Tuning a nanobody against a bacterial HEPN domain-containing protein

This site on a bacterial HEPN domain-containing protein posed a problem of mixed chemistry. Its largely helical surface placed glutamates, an arginine and a lysine among leucines, isoleucines and phenylalanines, so a binder had to meet charged and greasy groups side by side.

Target sequence: MKTKSEHISFWVEQSIDDWKAVHTLFNGKNYLQSLFFAHLVVEKLCKSVWIKYNTENVPPRTHNLVFLLSSTPIKLAEEKSEFLLTLNRFQLEGRYPDYLTKIQNICTEEFASSIINSTNELRIWLLENLQ

Starting nanobody (VHH, 122 residues): EVQLVESGGGVVQPGGSLRLSCAASGFTSTLGDWYWYRQAAGIERELIASIIYRDITGYADSVKGRFTISRDNSENTMYLQMNSLRAEDTGLYYCVKYYLDPGSRVGGVDVWGQGTLVTVSS

Computed backbone of the complex, before any changes:
Amino acid sequence: MKTKSEHISFWVEQSIDDWKAVHTLFNGKNYLQSLFFAHLVVEKLCKSVWIKYNTENVPPRTHNLVFLLSSTPIKLAEEKSEFLLTLNRFQLEGRYPDYLTKIQNICTEEFASSIINSTNELRIWLLENLQ
Amino acid sequence: EVQLVESGGGVVQPGGSLRLSCAASGFTSTLGDWYWYRQAAGIERELIASIIYRDITGYADSVKGRFTISRDNSENTMYLQMNSLRAEDTGLYYCVKYYLDPGSRVGGVDVWGQGTLVTVSS
């Protein structure tokens, strides 16, 4: 049986693999896909934080990143809520094929780089909340 | 009951300017990212401008340098300043807000306006 600490480590370790995928996809000029993995990194870290602050070890089945953190005592500044919403845009799993094709035009190198940099800031902040 | 209402469309000469507005009502939060799409006759809708977190903006190549997106979060309103208009800018312009309710398990959704017509002709 996994302990609470092992459940947290599982999600954190999977986020590390996704973070590597972000950079591989960005370097390959697959910017939309890179941002999808940036979303997954943050989602998995949000689930890790949720497990830390809740009795259960199975996080809610939701892709709403703001909702996940609102179920913890972590104070979420408005700027962080805004960025989590922006990242939520890039949740592609289970969506209809036309959902994100419309945003392809804005997924330039500059745009993706900006989002990835903000993702790293948020990722570091979430990891600090796990300590 | 959430609504987006575009305004400011009209007929303008080539080289002219228009300012589009989009007012949001019925939302439980001002949390959202904003987009302008346009659709010319016989063509799929094209994303032309976005304004998101930290007022980071994005533009399609076809409008870059001529169009400027902005927003006023306190008024839950978005704008598109269109300068140096060309005949190919003719079309229906749609306001879109990607909205996420922080108190709900539901993920973000796109809310669409009805569109405002821009006609560039001599």

No experiment stood behind any of this, as the structures and binding outcomes were all predictions. Numbering is sequential along each chain and follows no antibody scheme. Each candidate was built on, and compared with, the best design so far, called the parent.

1. Y35F/G58Y/P102A/R105E altered all three CDRs. Binder Tyr35 had grazed target Arg89 and Ile106, and Gly58 had brushed the latter. In CDR3, Pro102 had rested on target Val66, while Arg105 lay against target Phe67 and made a backbone hydrogen bond to Thr62. For this variant, the interface was predicted to bind far worse. No reliable pose emerged, so the contacts could not explain the loss, and the parent stayed.

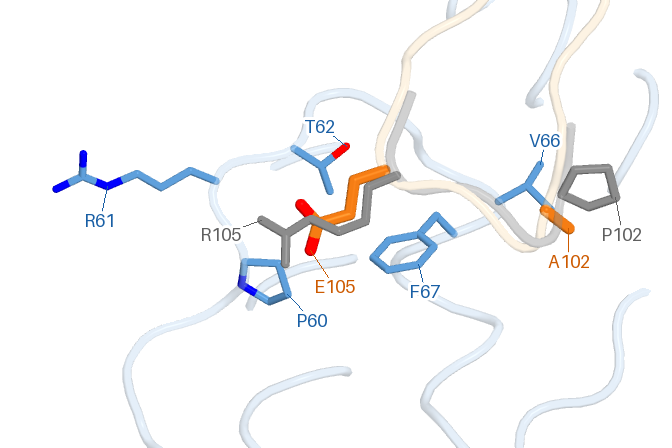
R105E and P102A near target Thr62, Val66 and Phe67, with old side chains gray, new ones orange and target residues blue. Only one of the repeated predictions is pictured each time, with dashes for its possible hydrogen bonds; the text counts only contacts that most of the models share.

2. D33T replaced a CDR1 aspartate that had leaned on target Leu85 and hydrogen-bonded to Thr86. The change increased the binder's computed affinity and was carried forward. Thr33 only skimmed those two residues, but binder Arg71 gained a salt bridge to target Glu82, and binder Arg54 settled against target Glu79. Removing a negative charge near this acidic patch may have outweighed the lost hydrogen bonding.

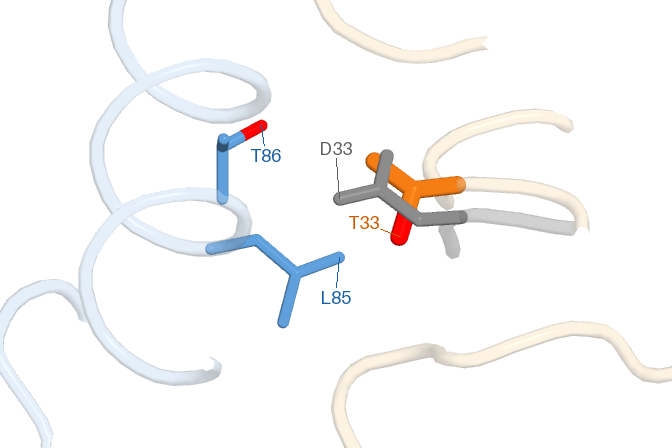
D33T beside target Leu85 and Thr86.

3. Y35R put arginine where a CDR1 tyrosine had lain against target Arg89. From what the model said, it likely diminished binding, and it was dropped. Arg35 formed a salt bridge with target Glu93 but also sat close to Arg89, and repulsion between the two arginines probably cost more than the bridge returned.

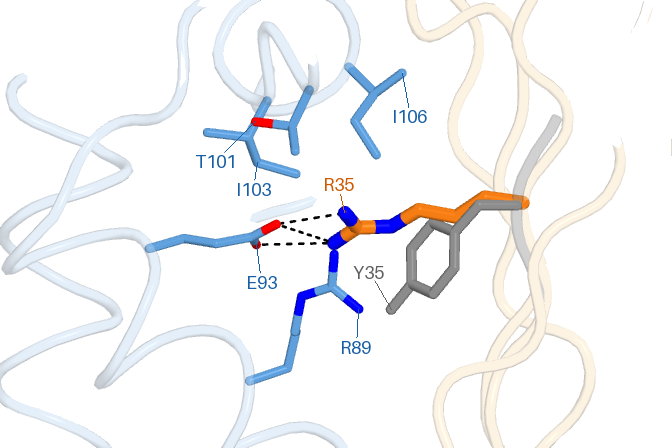
Y35R with target Arg89, Glu93 and Ile106.

4. Y98F removed the hydroxyl from a CDR3 ring that had rested on target Leu85 and Arg89. With this replacement made, recognition of the target was expected to improve, and the candidate became the parent. Phe98 kept both contacts and reached target Leu92, while binder Gly107 gained a backbone hydrogen bond to target Asn88. The parent's hydroxyl had no hydrogen bond to the target, so a plain ring plausibly suited these leucines better.

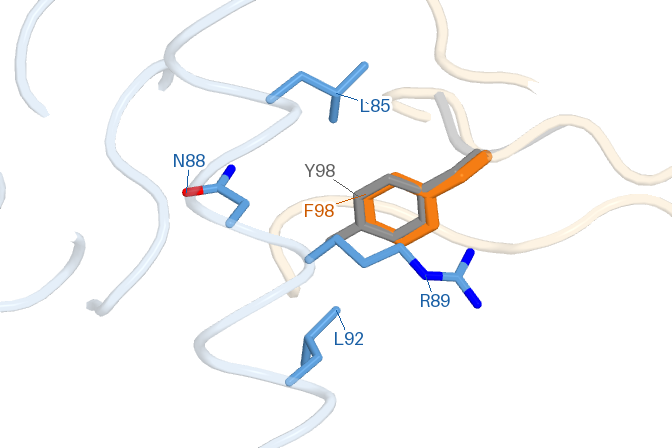
Y98F among target Leu85, Asn88, Arg89 and Leu92.

5. F98E exchanged that ring, seated on target Leu85, Arg89 and Leu92, for a carboxylate. It amounted to a large downgrade in predicted binding, and Phe98 stayed. The model could not place the binder with confidence. Despite the nearby arginine, burying a charge against leucines was probably too costly.

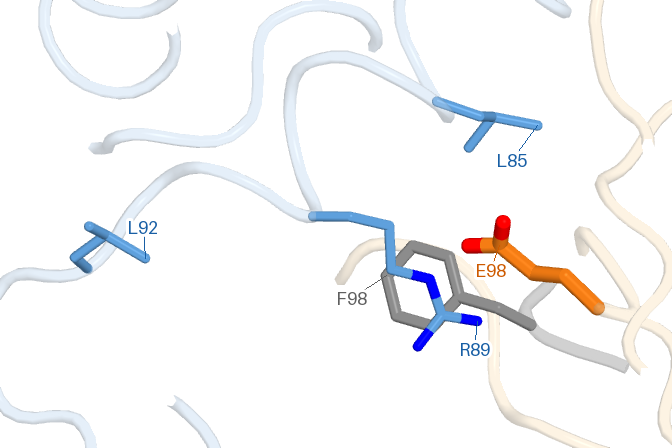
F98E with target Leu85, Arg89 and Leu92.

6. F98M offered the same three target residues a flexible, nonpolar side chain in place of the ring. The variant's interface bound worse in the model and was not kept. Met98 held on to target Leu85 and Arg89 but missed Leu92, suggesting that a broad, rigid ring supplied something that greasiness alone did not.

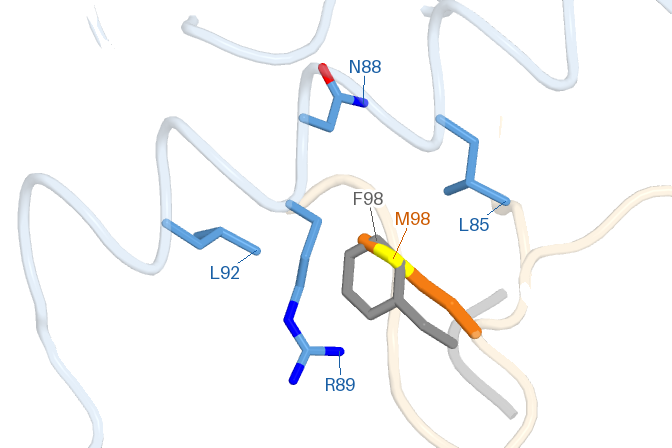
F98M alongside target Leu85, Arg89 and Leu92.

7. Y53Q/F98W changed two aromatics. In CDR2, Tyr53 had hydrogen-bonded to target Glu79 and also lain against Phe83 and Ser118, while binder Phe98 still covered target Leu85, Arg89 and Leu92. The pair decreased the binder's predicted affinity and was discarded. Gln53 kept only a hydrogen bond to the backbone of target Glu79, and Trp98 bonded to the backbone of target Leu85 while covering it and Arg89. Binder Arg54 lost its salt bridges to target Glu79 and Glu121, a possible cause, although this candidate could not separate the two replacements.

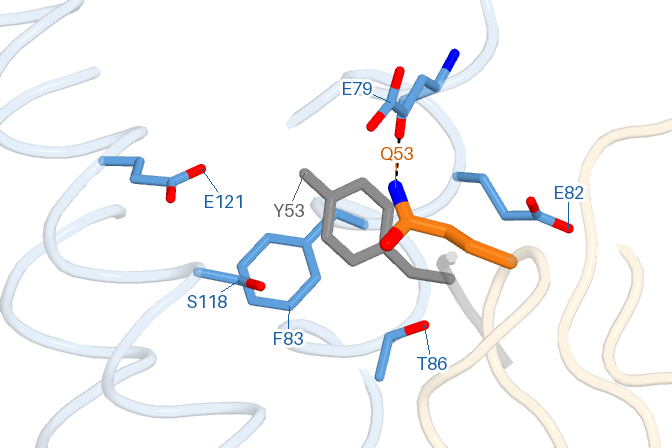
Y53Q near target Glu79, Phe83, Ser118 and Glu121.

8. T57F/G58M/R105I/D110Y introduced four bulky, largely nonpolar residues. In CDR2, Thr57 and Gly58 had only brushed target Phe111, with Gly58 also near target Ile106. In CDR3, Arg105 had engaged target Thr62 and Phe67, and Asp110 had formed a salt bridge to target Arg89 and a hydrogen bond to target Tyr99. According to the model, the set likely diminished binding severely, so the parent stood. There was no trustworthy pose to inspect, and removal of the salt bridge was just one suspect.

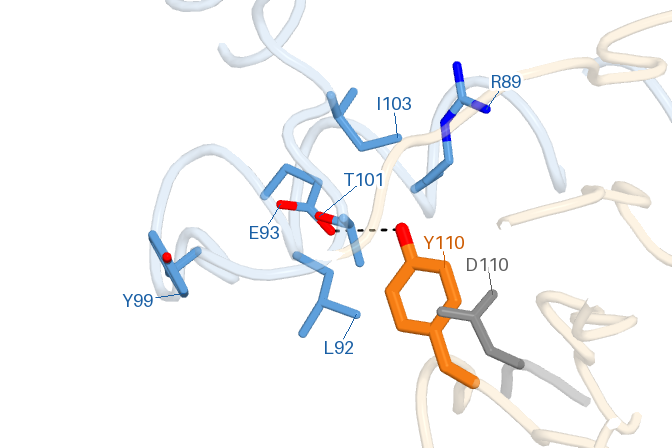
D110Y with target Arg89, Glu93 and Tyr99.

9. L31I/I52A reshaped a CDR1 leucine that had touched target Ser81, Glu82 and Leu85, and shortened a CDR2 isoleucine that had touched target Thr86, Phe111 and Ile115. With both made, modelled recognition improved, giving a new parent. Ile31 lay against target Glu78 and Glu82, Ala52 hardly reached the target, and binder Leu100 picked up target Leu85. The loops may have settled differently, but with several contacts lost, the gain had no clear explanation.

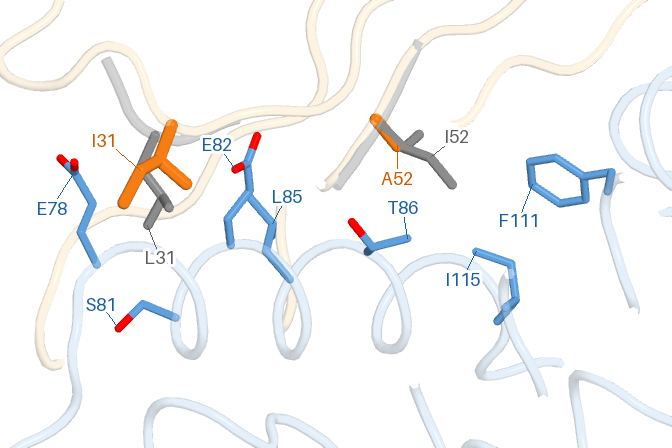
L31I and I52A with target Glu78, Glu82, Thr86 and Phe111.

10. F98W, now alone, enlarged a ring that in this parent contacted target Leu85, Asn88 and Arg89. It came out as roughly neutral for predicted binding, and Phe98 was retained. Trp98 kept those contacts and added a hydrogen bond to the backbone of target Leu85, without evident benefit. Either ring apparently served, which pointed toward Y53Q as the trouble in candidate 7, albeit on a different parent.

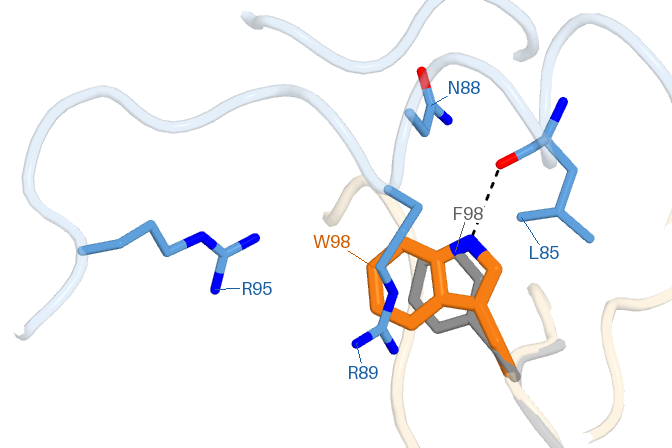
F98W beside target Leu85, Asn88 and Arg89.

11. T33S/Y35G trimmed two CDR1 residues. Thr33 had lightly touched target Thr86, and Tyr35 had both pressed against and hydrogen-bonded to target Arg89. For this variant, the computed interface bound far worse, and the parent was unchanged. No dependable pose was found. Glycine might have left a gap or loosened the binder's strand, but neither replacement was tested alone.

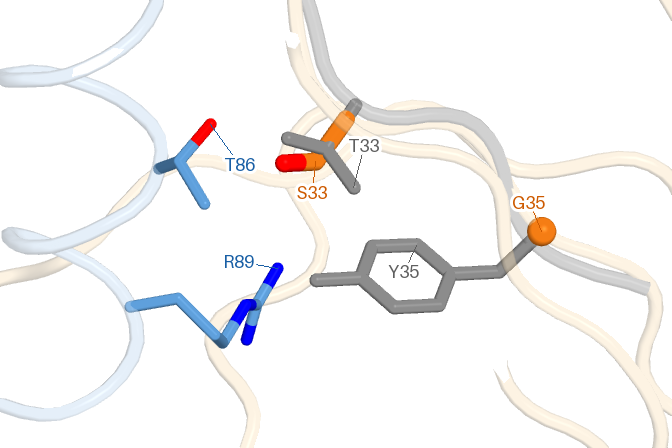
Y35G and T33S laid onto the parent's pose, with target Thr86 and Arg89.

12. S50D/L100S changed a CDR2 serine at the edge of target Ile106 and Phe111, and a CDR3 leucine lying on target Val66 and Leu85. Together they sharply decreased the binder's expected affinity and were left behind. Asp50 touched target Ile106 and formed a salt bridge with Arg89, but binder Asp110 lost its own bridge to that arginine, and Ser100 scarcely reached target Leu85. The candidate seemed to trade one ion pair for another while giving up nonpolar contact.

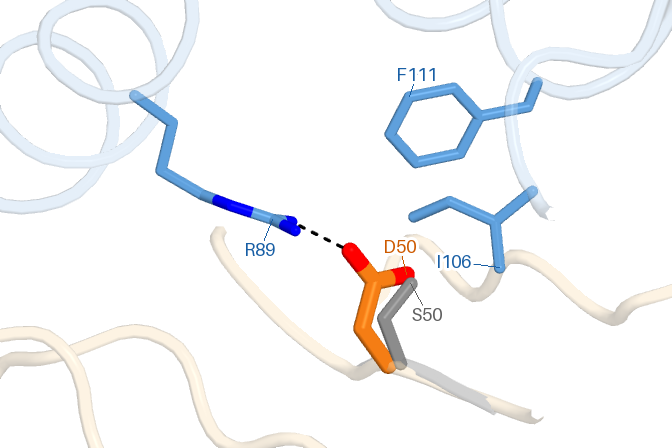
S50D near target Arg89, Ile106 and Phe111.

13. R54S/G103Q replaced the CDR2 arginine that had bridged target Glu79 and Glu121, plus a CDR3 glycine that had skimmed target Phe67. By the model's account, this likely weakened binding greatly, and neither was kept. The binder adopted a different pose, with Ser54 grazing the target's own Tyr53 and Gln103 finding no consistent partner. The two salt bridges may have been helping to fix the binder's orientation.

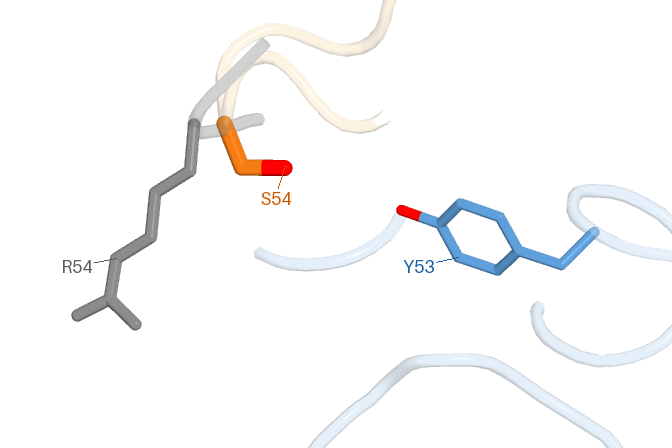
R54S near target Tyr53, with the parent laid onto the candidate's pose.

14. R54V removed the same arginine, partner to target Glu79 and Glu121, with no accompanying replacement. Once it was made, predicted recognition deteriorated, so Arg54 stayed. Val54 made only glancing contact with target Glu82, and binder Tyr53 lost its hydrogen bond to target Glu79. A new salt bridge from binder Glu44 to target Lys102 apparently did not compensate, supporting the idea that the acidic patch favored a positive partner.

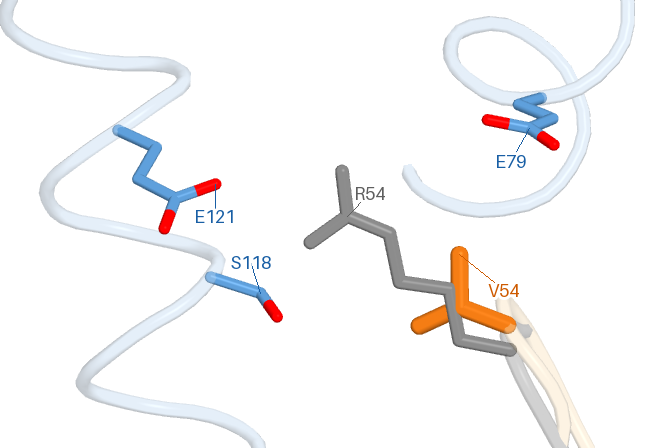
R54V with target Glu79, Ser118 and Glu121.

15. Y35Q/A52M/Y53A/V106E spanned all three CDRs. Tyr35 had engaged target Arg89, and Ala52 had grazed target Glu82 and Thr86. Binder Tyr53 had covered target Glu79, Glu82, Phe83 and Ser118, and binder Val106 had made a backbone hydrogen bond to target Asn64. The combination was an upgrade to predicted binding and was kept. Met52 reached target Thr86, Phe90 and Phe111, while Ala53 stayed against target Glu82 and Phe83 and gained a backbone hydrogen bond to Thr86. Gln35 only brushed target Arg89, and Glu106 preserved the bond to Asn64. Methionine may have filled an aromatic hollow while alanine let CDR2 sit closer, but no single replacement could be credited.

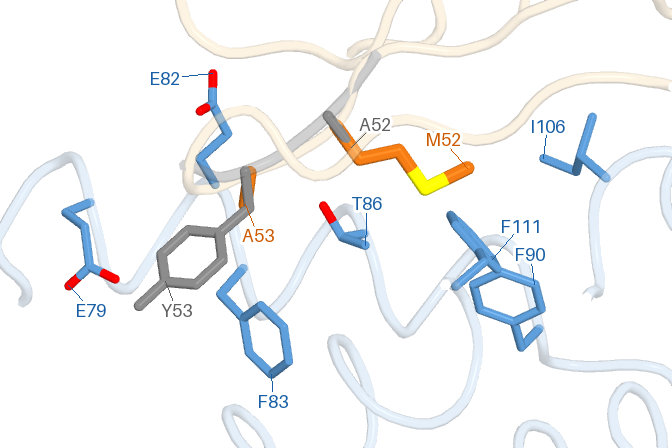
Y53A and A52M among target Phe83, Thr86, Phe90 and Phe111.

Candidate 15 was the best overall, with a confidently modelled interface and far better predicted binding than the start. It carried L31I/D33T/Y35Q/I52M/Y53A/Y98F/V106E.

Final sequence: EVQLVESGGGVVQPGGSLRLSCAASGFTSTIGTWQWYRQAAGIERELIASIMARDITGYADSVKGRFTISRDNSENTMYLQMNSLRAEDTGLYYCVKFYLDPGSREGGVDVWGQGTLVTVSS

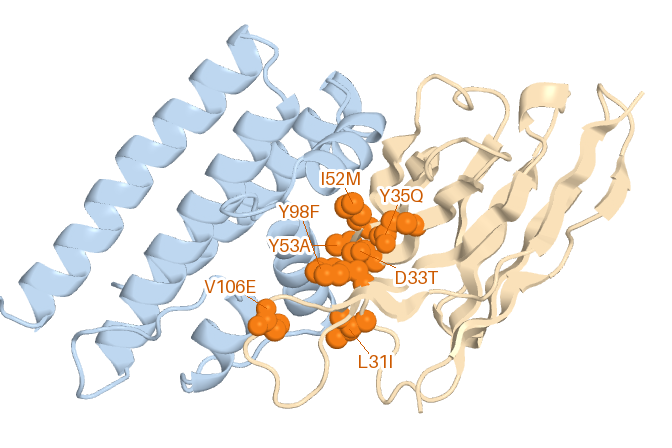
The final complex, with the target pale blue, the binder pale orange and side chains that differ from the start as orange spheres.

Taken together, the predictions favored a binder with arginine at 54, facing target Glu79 and Glu121, and phenylalanine or tryptophan at 98, over target Leu85 and Arg89. They preferred threonine to aspartate at binder position 33. Isoleucine at 31, methionine at 52 and alanine at 53 were supported only in combinations. The best model also kept binder Leu100 on target Val66 and binder Asp110 paired with target Arg89. Its CDR3 backbone bonded to target Thr62, Asn64 and Asn88, and framework Tyr37 and Leu47 rested on target Lys102.

The predictions disfavored glutamate or methionine at binder position 98, arginine at 35 beside target Arg89, and loss of binder Arg54. Glycine at 35, aspartate at 50, serine at 100 and replacement of binder Arg105 or Asp110 appeared only in combinations with much weaker predicted binding, so they warranted caution without being individually to blame.